Substitutions in an antibody against a DUF4926 domain-containing protein

The target is a DUF4926 domain-containing protein, with the sequence: MQTKFKRGQKVKLLVNPDPEYIEYHEEVSDNPSEIKEIKKGSIGEINIILPNGQYHVEFHDKDGNAIAYVPMAEESLEAAE

The starting antibody Fv, numbered sequentially along each chain, is: VH: EVQLVQSGPELKKPGASVKVSCKASGYSFTNMFINWVRQAPGQGLEWMGWIYTLLDIPTYADDFKGRFVFSLDTSVSTAYLQISSLKAEDTAVYYCERLGWGDNWGQGTLVTVSS VL: DIQVTQSPSSLSASVGDRVTITCITSTDVEDYYNWYQQKPGKVPKLLISGKNGFTPGVPSRFSGSGSGTDFTLTISSLQPEDVATYYCLQWNDSADTFGQGTKVEIK

Folding the sequences together gives this model.
């Protein structure tokens, strides 16, 4: 399957993700009020291209720490670089 | 505390089947990956593949396409490896590993195949 | 699948020595590589990821360098507890590949 984005590519969310599918880091889950909200316009990085053509997207806080994974459809993403 | 607890050792004859379990606890099981890694006695590590736990989507290394099947029961946070038509060369320790936040390995399951 | 060649296959060094283990991949894997330590009778343990950095609790004498096709694990001052087999892993493709391992011993 040919895909639009590659691993490591920066992408921007075109829609708010479904909160049910956001997987927060264990430490982040313990203190959610300090977490940057993941929403339309948020910048993430392609972590894994899934066999169904969706993307496992990784998000970071302002210090560069990984805070969440979110599965996203290709049409819900655009290149951010 | 994240833990992956695997089922106990198995002694099998050639041609039989085996199903190894890997029960996860201490984290949200969905939206992560479970790796399966083989280590034959005295040998190095072999990556067998992974399964994406949110969508139950397996990916297999080339040498493990066929007799090796990954599956899930998300209601009990458990991943499974099934090996059919067992051969003597399948004798190995089989590990599950959580790929995601940090590095967590199961204790390994020895499968011994001998006549 | 991407080929990974790890060298040396074994080495013996004195306590305090600098030890270097190298992996070479058949294609560019960028920084998508890991180094694992497996002590005798134990499960493997992730030490270093080129992408994600050090595992918490890994001693500072362990370092990783390189990107693309050549990667190096260095132990700046070998200690007795570092006796283990070390593996590199590339994970830049849909299928991961381990190196064949490097057995490290104290002479």
């Amino acid at each position: 399957m040919q895909t639009k984005f590659k691993r490591g590519q920066k992408v921007k969310l075109l829609v708010n993700p479904d909160p049910e599918y956001i997987e927060y880091h264990e430490e982040v889950s313990d203190n959610p009020s300090e977490i940057k909200e993941i929403k339309k316009g948020s910048i993430g990085e392609i972590n894994i291209i899934l066999p169904n053509g969706q993307y496992h997207v990784e998000f970071h806080d302002k210090d560069g720490n990984a805070i969440a994974y979110v599965p996203m459809a290709e049409e819900s993403l655009e290149a951010a670089e | 505390e994240v833990q992956l607890v695997q089922s106990g050792p198995e002694l099998k004859k050639p041609g039989a089947s085996v199903k190894v379990s890997c029960k996860a606890s201490g984290y949200s099981f969905t939206n992560m990956f479970i790796n399966w890694v083989r280590q034959a006695p005295g040998q190095g590590l072999e990556w067998m593949g992974w399964i994406y736990t949110l969508l139950d989507i397996p990916t297999y290394a080339d040498d493990f396409k066929g007799r090796f099947v990954f599956s899930l029961d998300t209601s009990v946070s458990t991943a499974y490896l099934q090996i059919s038509s067992l051969k003597a060369e399948d004798t190995a320790v089989y590990y599950c590993e959580r790929l995601g936040w940090g590095d967590n390995w199961g204790q390994g399951t020895l499968v011994t195949v001998s006549s | 699948d991407i080929q990974v060649t790890q060298s040396p296959s074994s080495l013996s060094a004195s306590v305090g020595d600098r030890v270097t283990i190298t992996c070479i991949t058949s294609t560019d894997v960028e920084d998508y590589y890991n180094w694992y330590q497996q002590k005798p009778g134990k499960v493997p343990k992730l030490l270093i990821s080129g992408k994600n950095g050090f595992t918490p609790g890994v001693p500072s004498r362990f370092s990783g360098s390189g990107s693309g096709t050549d990667f190096t694990l260095t132990i700046s001052s070998l200690q007795p507890e570092d006796v283990a087999t070390y593996y590199c892993l590339q994970w830049n493709d849909s299928a991961d590949t381990f190196g064949q391992g490097t057995k490290v011993e104290i002479k």

All structures and effects on binding here are a model's presumably reasonable predictions, not measurements.

What happens with heavy Y52R + light Y32I? In the starting design, our baseline, heavy Y52 rests against target L50 and H56, and light Y32 against target R7.

Prediction: The pair is damaging, and the antibody has no reliable placement. Losing two aromatic rings may remove needed packing, though neither substitution can be blamed alone.

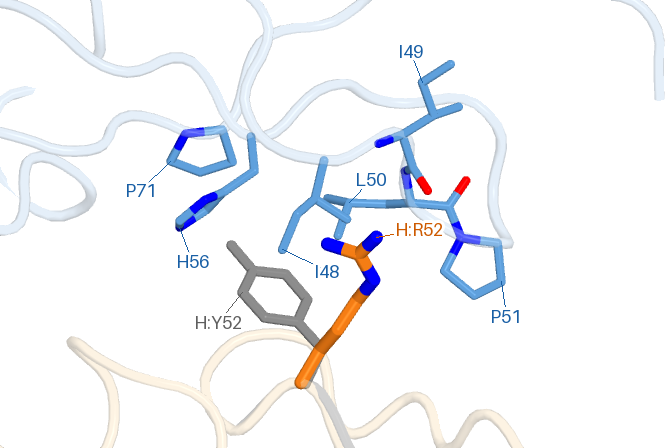
Heavy Y52R overlaid on the baseline pose near target L50 and H56, with the old side chain gray, the new orange and target residues blue. Each close-up shows one of several predicted models, with close polar atoms joined by dashes; a bond that most other predictions lack is treated as absent in the text.

How does heavy Y52N + heavy W101F fare? Heavy Y52 contacts target L50 and H56, while heavy W101 spreads across target Y24 to E26 and A66 to Y69.

Prediction: This is damaging too, with no convincing complex. Phenylalanine remains aromatic, whereas small, polar asparagine may cover the target's leucine poorly.

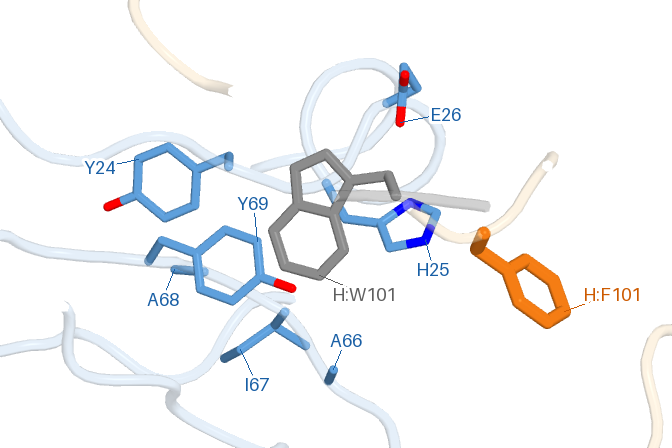
Heavy W101F overlaid on the baseline pose near target Y24, H25 and Y69.

What about heavy N31D + heavy R98A? Heavy N31 touches target E23 and hydrogen-bonds to target H56 and the backbone of Y21 and Y69. Heavy R98 forms a salt bridge with target E26.

Prediction: The trial is damaging and leaves the binding geometry uncertain. Both substitutions make the antibody more negative beside target glutamates, a plausible cost.

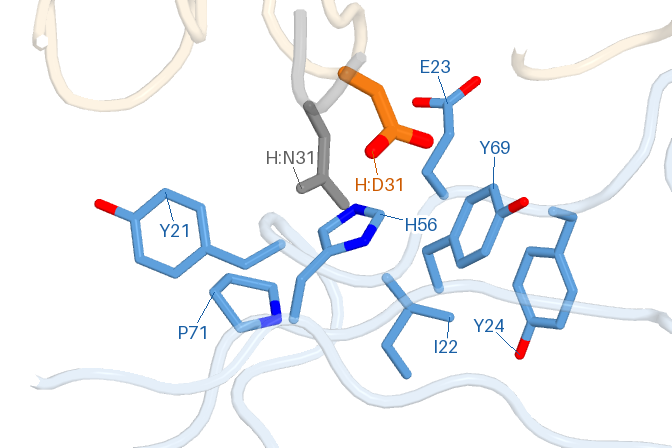
Heavy N31D overlaid on the baseline pose near target Y21, E23 and H56.

What follows from heavy L55Y + heavy W101L? Heavy L55 only grazes target N52 and Q54, while heavy W101 covers a patch including target Y24, H25 and Y69.

Prediction: No dependable pose emerges from this damaging pair. Leucine may be a poor replacement for a flat ring, or the added tyrosine may crowd its surroundings.

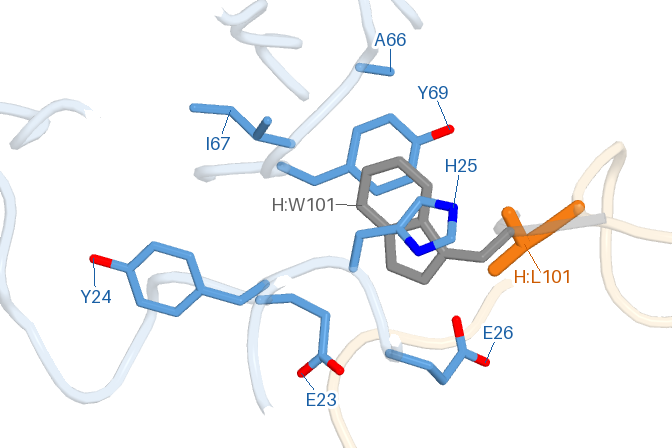
Heavy W101L overlaid on the baseline pose near target Y24, H25 and Y69.

Consider heavy L55T + heavy R98S, which replaces the light touch on target N52 and Q54 and the partner of target E26. What would you expect?

Prediction: The combination is damaging, and its placement is unresolved. Serine cannot form the salt bridge, although threonine may contribute to the loss.

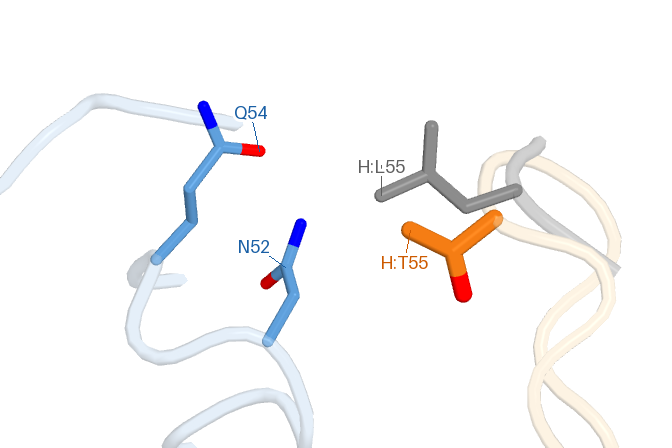
Heavy L55T overlaid on the baseline pose near target N52 and Q54.

And heavy L54I + heavy R98S? Heavy L54 lies against target Y21 and P71, and heavy R98 pairs with target E26.

Prediction: Again the result is damaging, without a trustworthy pose. Every pair removing heavy R98 has suffered, suggesting that its charge matters, though none isolates it.

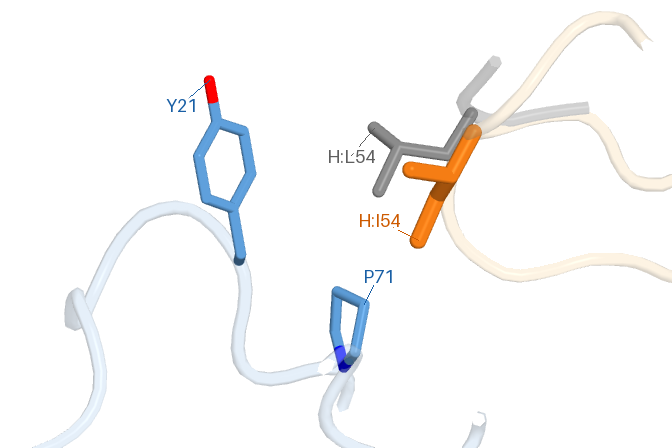
Heavy L54I overlaid on the baseline pose near target Y21 and P71.

Where does heavy G100A + light Y32G lead? Heavy G100, in CDR-H3, just brushes target Y69, and light Y32 leans on target R7.

Prediction: It proves damaging, with no well-defined complex. Alanine could strain a loop shaped around glycine, while the new glycine offers target R7 no side chain.

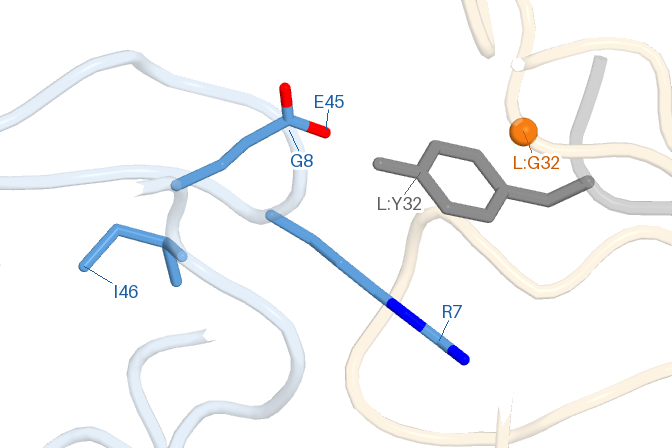
Light Y32G near target R7, G8 and E45.

What does light Y32F do alone? It removes just the hydroxyl from the CDR-L1 ring that meets target R7.

Prediction: It is strongly advantageous and enters the baseline. The ring still meets target R7. Heavy M32 gains contact with target H56, and its backbone and heavy Y52 both hydrogen-bond to target E23, while heavy N31 loses its bond to target Y21. The antibody may settle differently as a whole, since the local contact does not explain the gain.

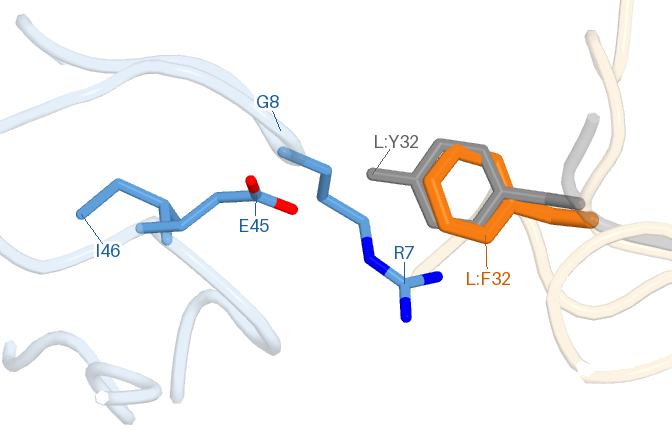
Light Y32F near target R7, G8 and E45.

What should we expect of light N52S? This CDR-L2 asparagine has no lasting contact with the target.

Prediction: The substitution is severely damaging. Serine makes no stable contact either, but heavy M32 loses target H56 and Y69, and heavy Y52 loses its bond to target E23, which heavy W101 now touches. The effect appears indirect, perhaps through loop shape.

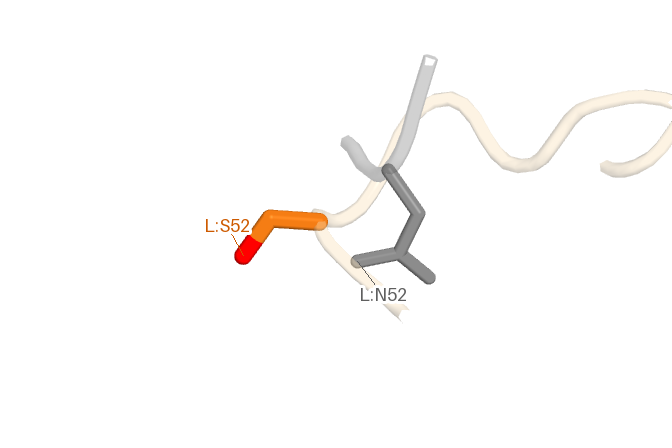
Light N52S, with no target residue close enough to draw.

How about heavy I57L + light W91D? Heavy I57 sits against target P51 and N52. Light W91 lies against target R7 and hydrogen-bonds to it through its backbone.

Prediction: This pair is advantageous and is carried forward. Leucine keeps the same neighbours, and aspartate keeps the backbone bond without the packing. A negative charge may suit target R7, but no salt bridge appears, and the credit cannot be divided.

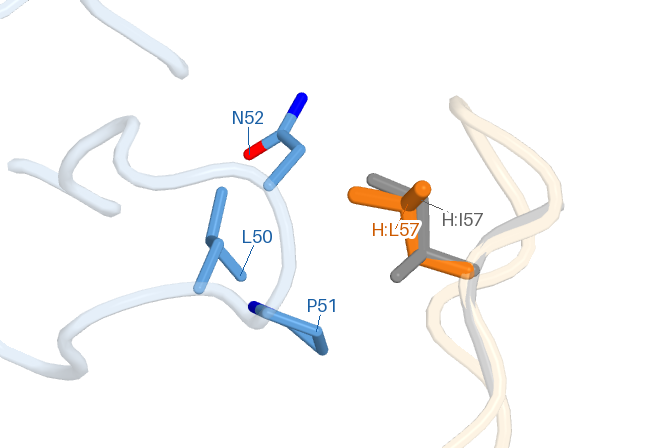
Heavy I57L near target L50, P51 and N52.

What comes of heavy N31R + heavy P58I? Heavy N31 now touches target E23 and hydrogen-bonds to the backbone of target Y24. Heavy P58 scarcely reaches target P51.

Prediction: Together they are advantageous, and both join the baseline. Arginine keeps those contacts and adds a hydrogen bond to target S29, while isoleucine stays peripheral. Heavy L57 gains target L50, and heavy W101 bonds to the backbone of target A66. A long, positive side chain plausibly suits this acidic stretch, though removing proline may also help.

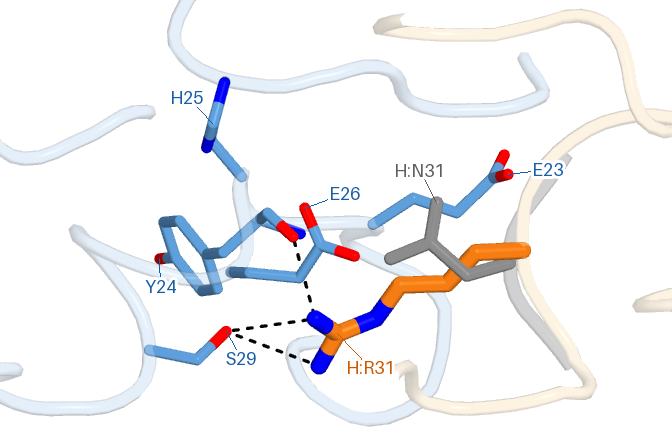
Heavy N31R near target E23, Y24 and S29.

What is the effect of heavy I58T + heavy W101F? Heavy I58 skims target P51, and heavy W101 covers target Y24, H25 and Y69 while bonding to the A66 backbone.

Prediction: The pair is tolerated, with about no change, so the baseline stays. Threonine remains peripheral. Phenylalanine loses the hydrogen bond but keeps the packing, adding target E23 and I67. Light K51 gains a salt bridge to target E58, and the light N92 backbone bonds to target R7, possibly compensating.

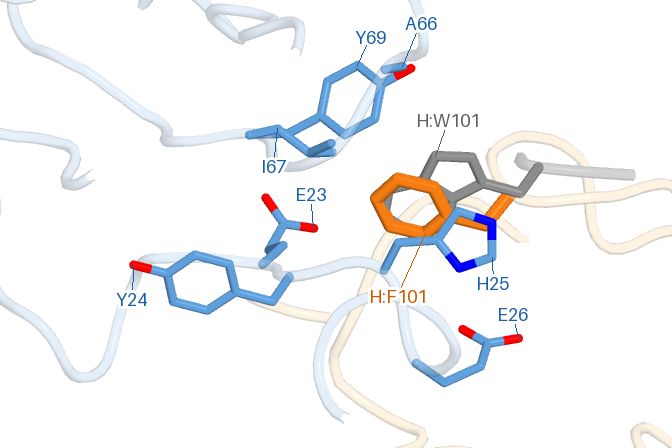
Heavy W101F near target Y24, H25 and Y69.

What if the pair is heavy R31N + heavy W101F? Heavy R31 engages target E23, Y24 and S29, and heavy W101 holds the contacts just described.

Prediction: This version is severely damaging. Phenylalanine still packs broadly, but asparagine trades the bonds to target Y24 and S29 for one to the Y21 backbone. Heavy M32 loses target E23, H56 and Y69. New salt bridges, from heavy R98 to target E23 and light D91 to target R7, do not compensate. The previous trial makes the lost arginine the likelier cause.

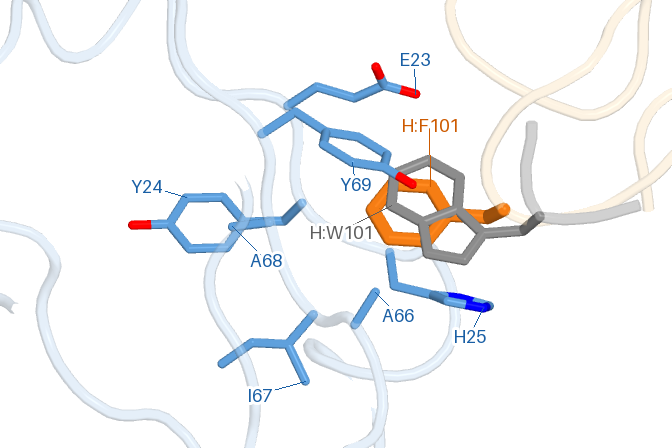
Heavy W101F near target Y24, I67 and Y69.

How does the interface take heavy F33Y + heavy L54N? Heavy F33 lies on target I48, L50 and H56, and heavy L54 on target Y21, E23 and P71.

Prediction: The damage is large, and no credible pose remains. Both substitutions bring polar groups onto largely nonpolar surfaces, where burying them is probably costly.

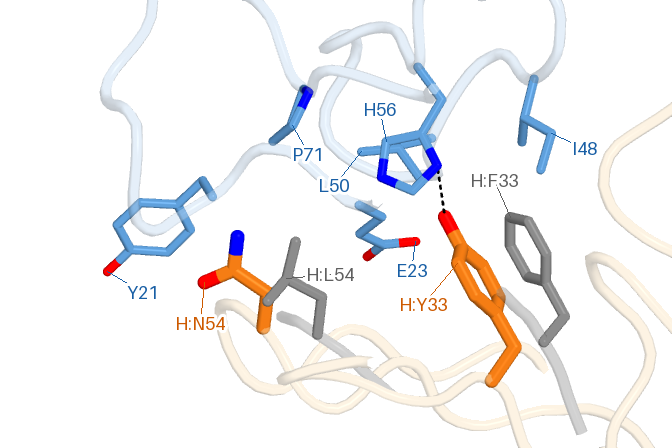
Heavy F33Y + heavy L54N near target Y21, I48, L50 and P71.

What does heavy W101F do by itself? The tryptophan again starts on target Y24, H25 and Y69, bonded to the A66 backbone.

Prediction: It is tolerated, essentially neutral, and is not adopted. Phenylalanine covers target Y24, H25 and A66 to Y69, and the light N92 backbone bonds to target R7. The tryptophan's hydrogen bond seems dispensable. This points to heavy R31N as the earlier culprit and, less firmly because the baseline differed, to heavy Y52N.

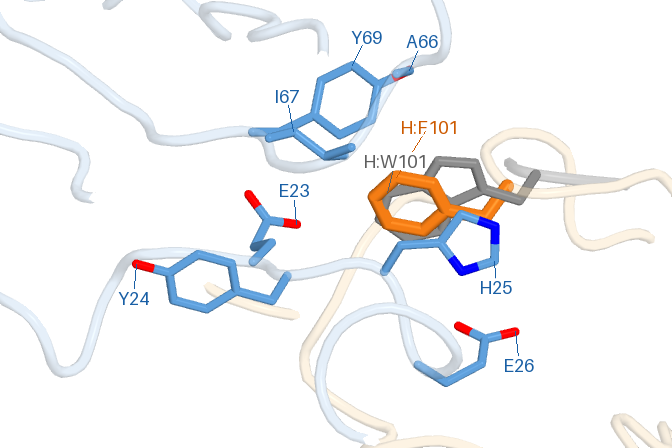
Heavy W101F near target Y24, A66 and Y69.

What results from heavy Y52F + heavy L55A? Heavy Y52 hydrogen-bonds to target E23 and contacts E23, L50 and H56. Heavy L55 now rests on target Y21 and P71.

Prediction: These are severely damaging, leaving the placement in doubt. Phenylalanine lacks the bonding hydroxyl and alanine offers little packing, so either could be responsible.

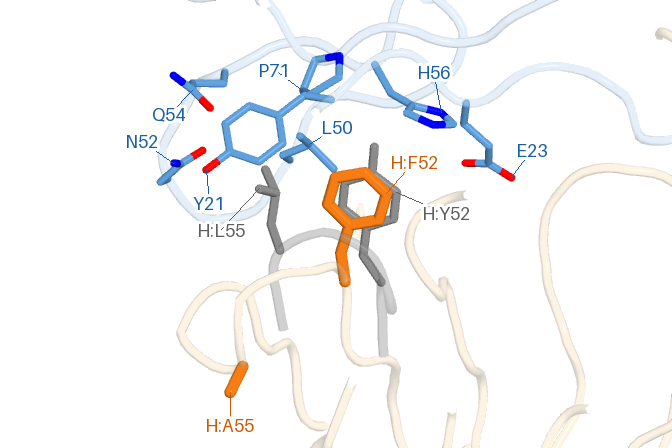
Heavy Y52F + heavy L55A near target Y21, E23 and P71.

The best design carries heavy N31R + heavy I57L + heavy P58I + light Y32F + light W91D. It is predicted to be far better than the start, with a confidently modelled interface. Its sequence is: VH: EVQLVQSGPELKKPGASVKVSCKASGYSFTRMFINWVRQAPGQGLEWMGWIYTLLDLITYADDFKGRFVFSLDTSVSTAYLQISSLKAEDTAVYYCERLGWGDNWGQGTLVTVSS VL: DIQVTQSPSSLSASVGDRVTITCITSTDVEDFYNWYQQKPGKVPKLLISGKNGFTPGVPSRFSGSGSGTDFTLTISSLQPEDVATYYCLQDNDSADTFGQGTKVEIK

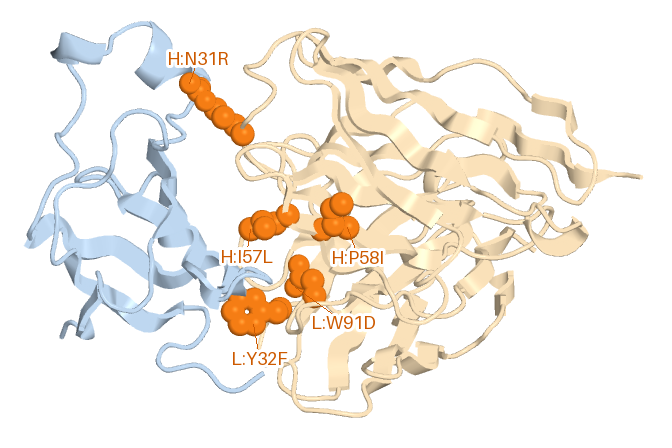
The whole final complex, with the target pale blue, the antibody pale orange and substituted side chains as orange spheres.

What does this target want from a binder? Along its acidic stretch from E23 to S29, the predictions favor arginines at heavy 31 and 98 and the hydroxyl of heavy Y52. They favor nonpolar cover elsewhere: heavy F33 on target I48 and L50, heavy M32 on target H56 and Y69, heavy L54 and L55 on target Y21 and P71, and heavy L57 on target L50 to N52. Heavy 101 takes tryptophan or phenylalanine against target Y24, H25 and Y69. On the light chain, they favor F32 against target R7, with D91 nearby and K51 paired with target E45.

The predictions argue against removing those arginines, shrinking or adding polarity to the nonpolar contacts, and replacing heavy Y52, although this evidence comes from paired substitutions. They also favor keeping light N52, whose replacement is costly even without steady contact with the target.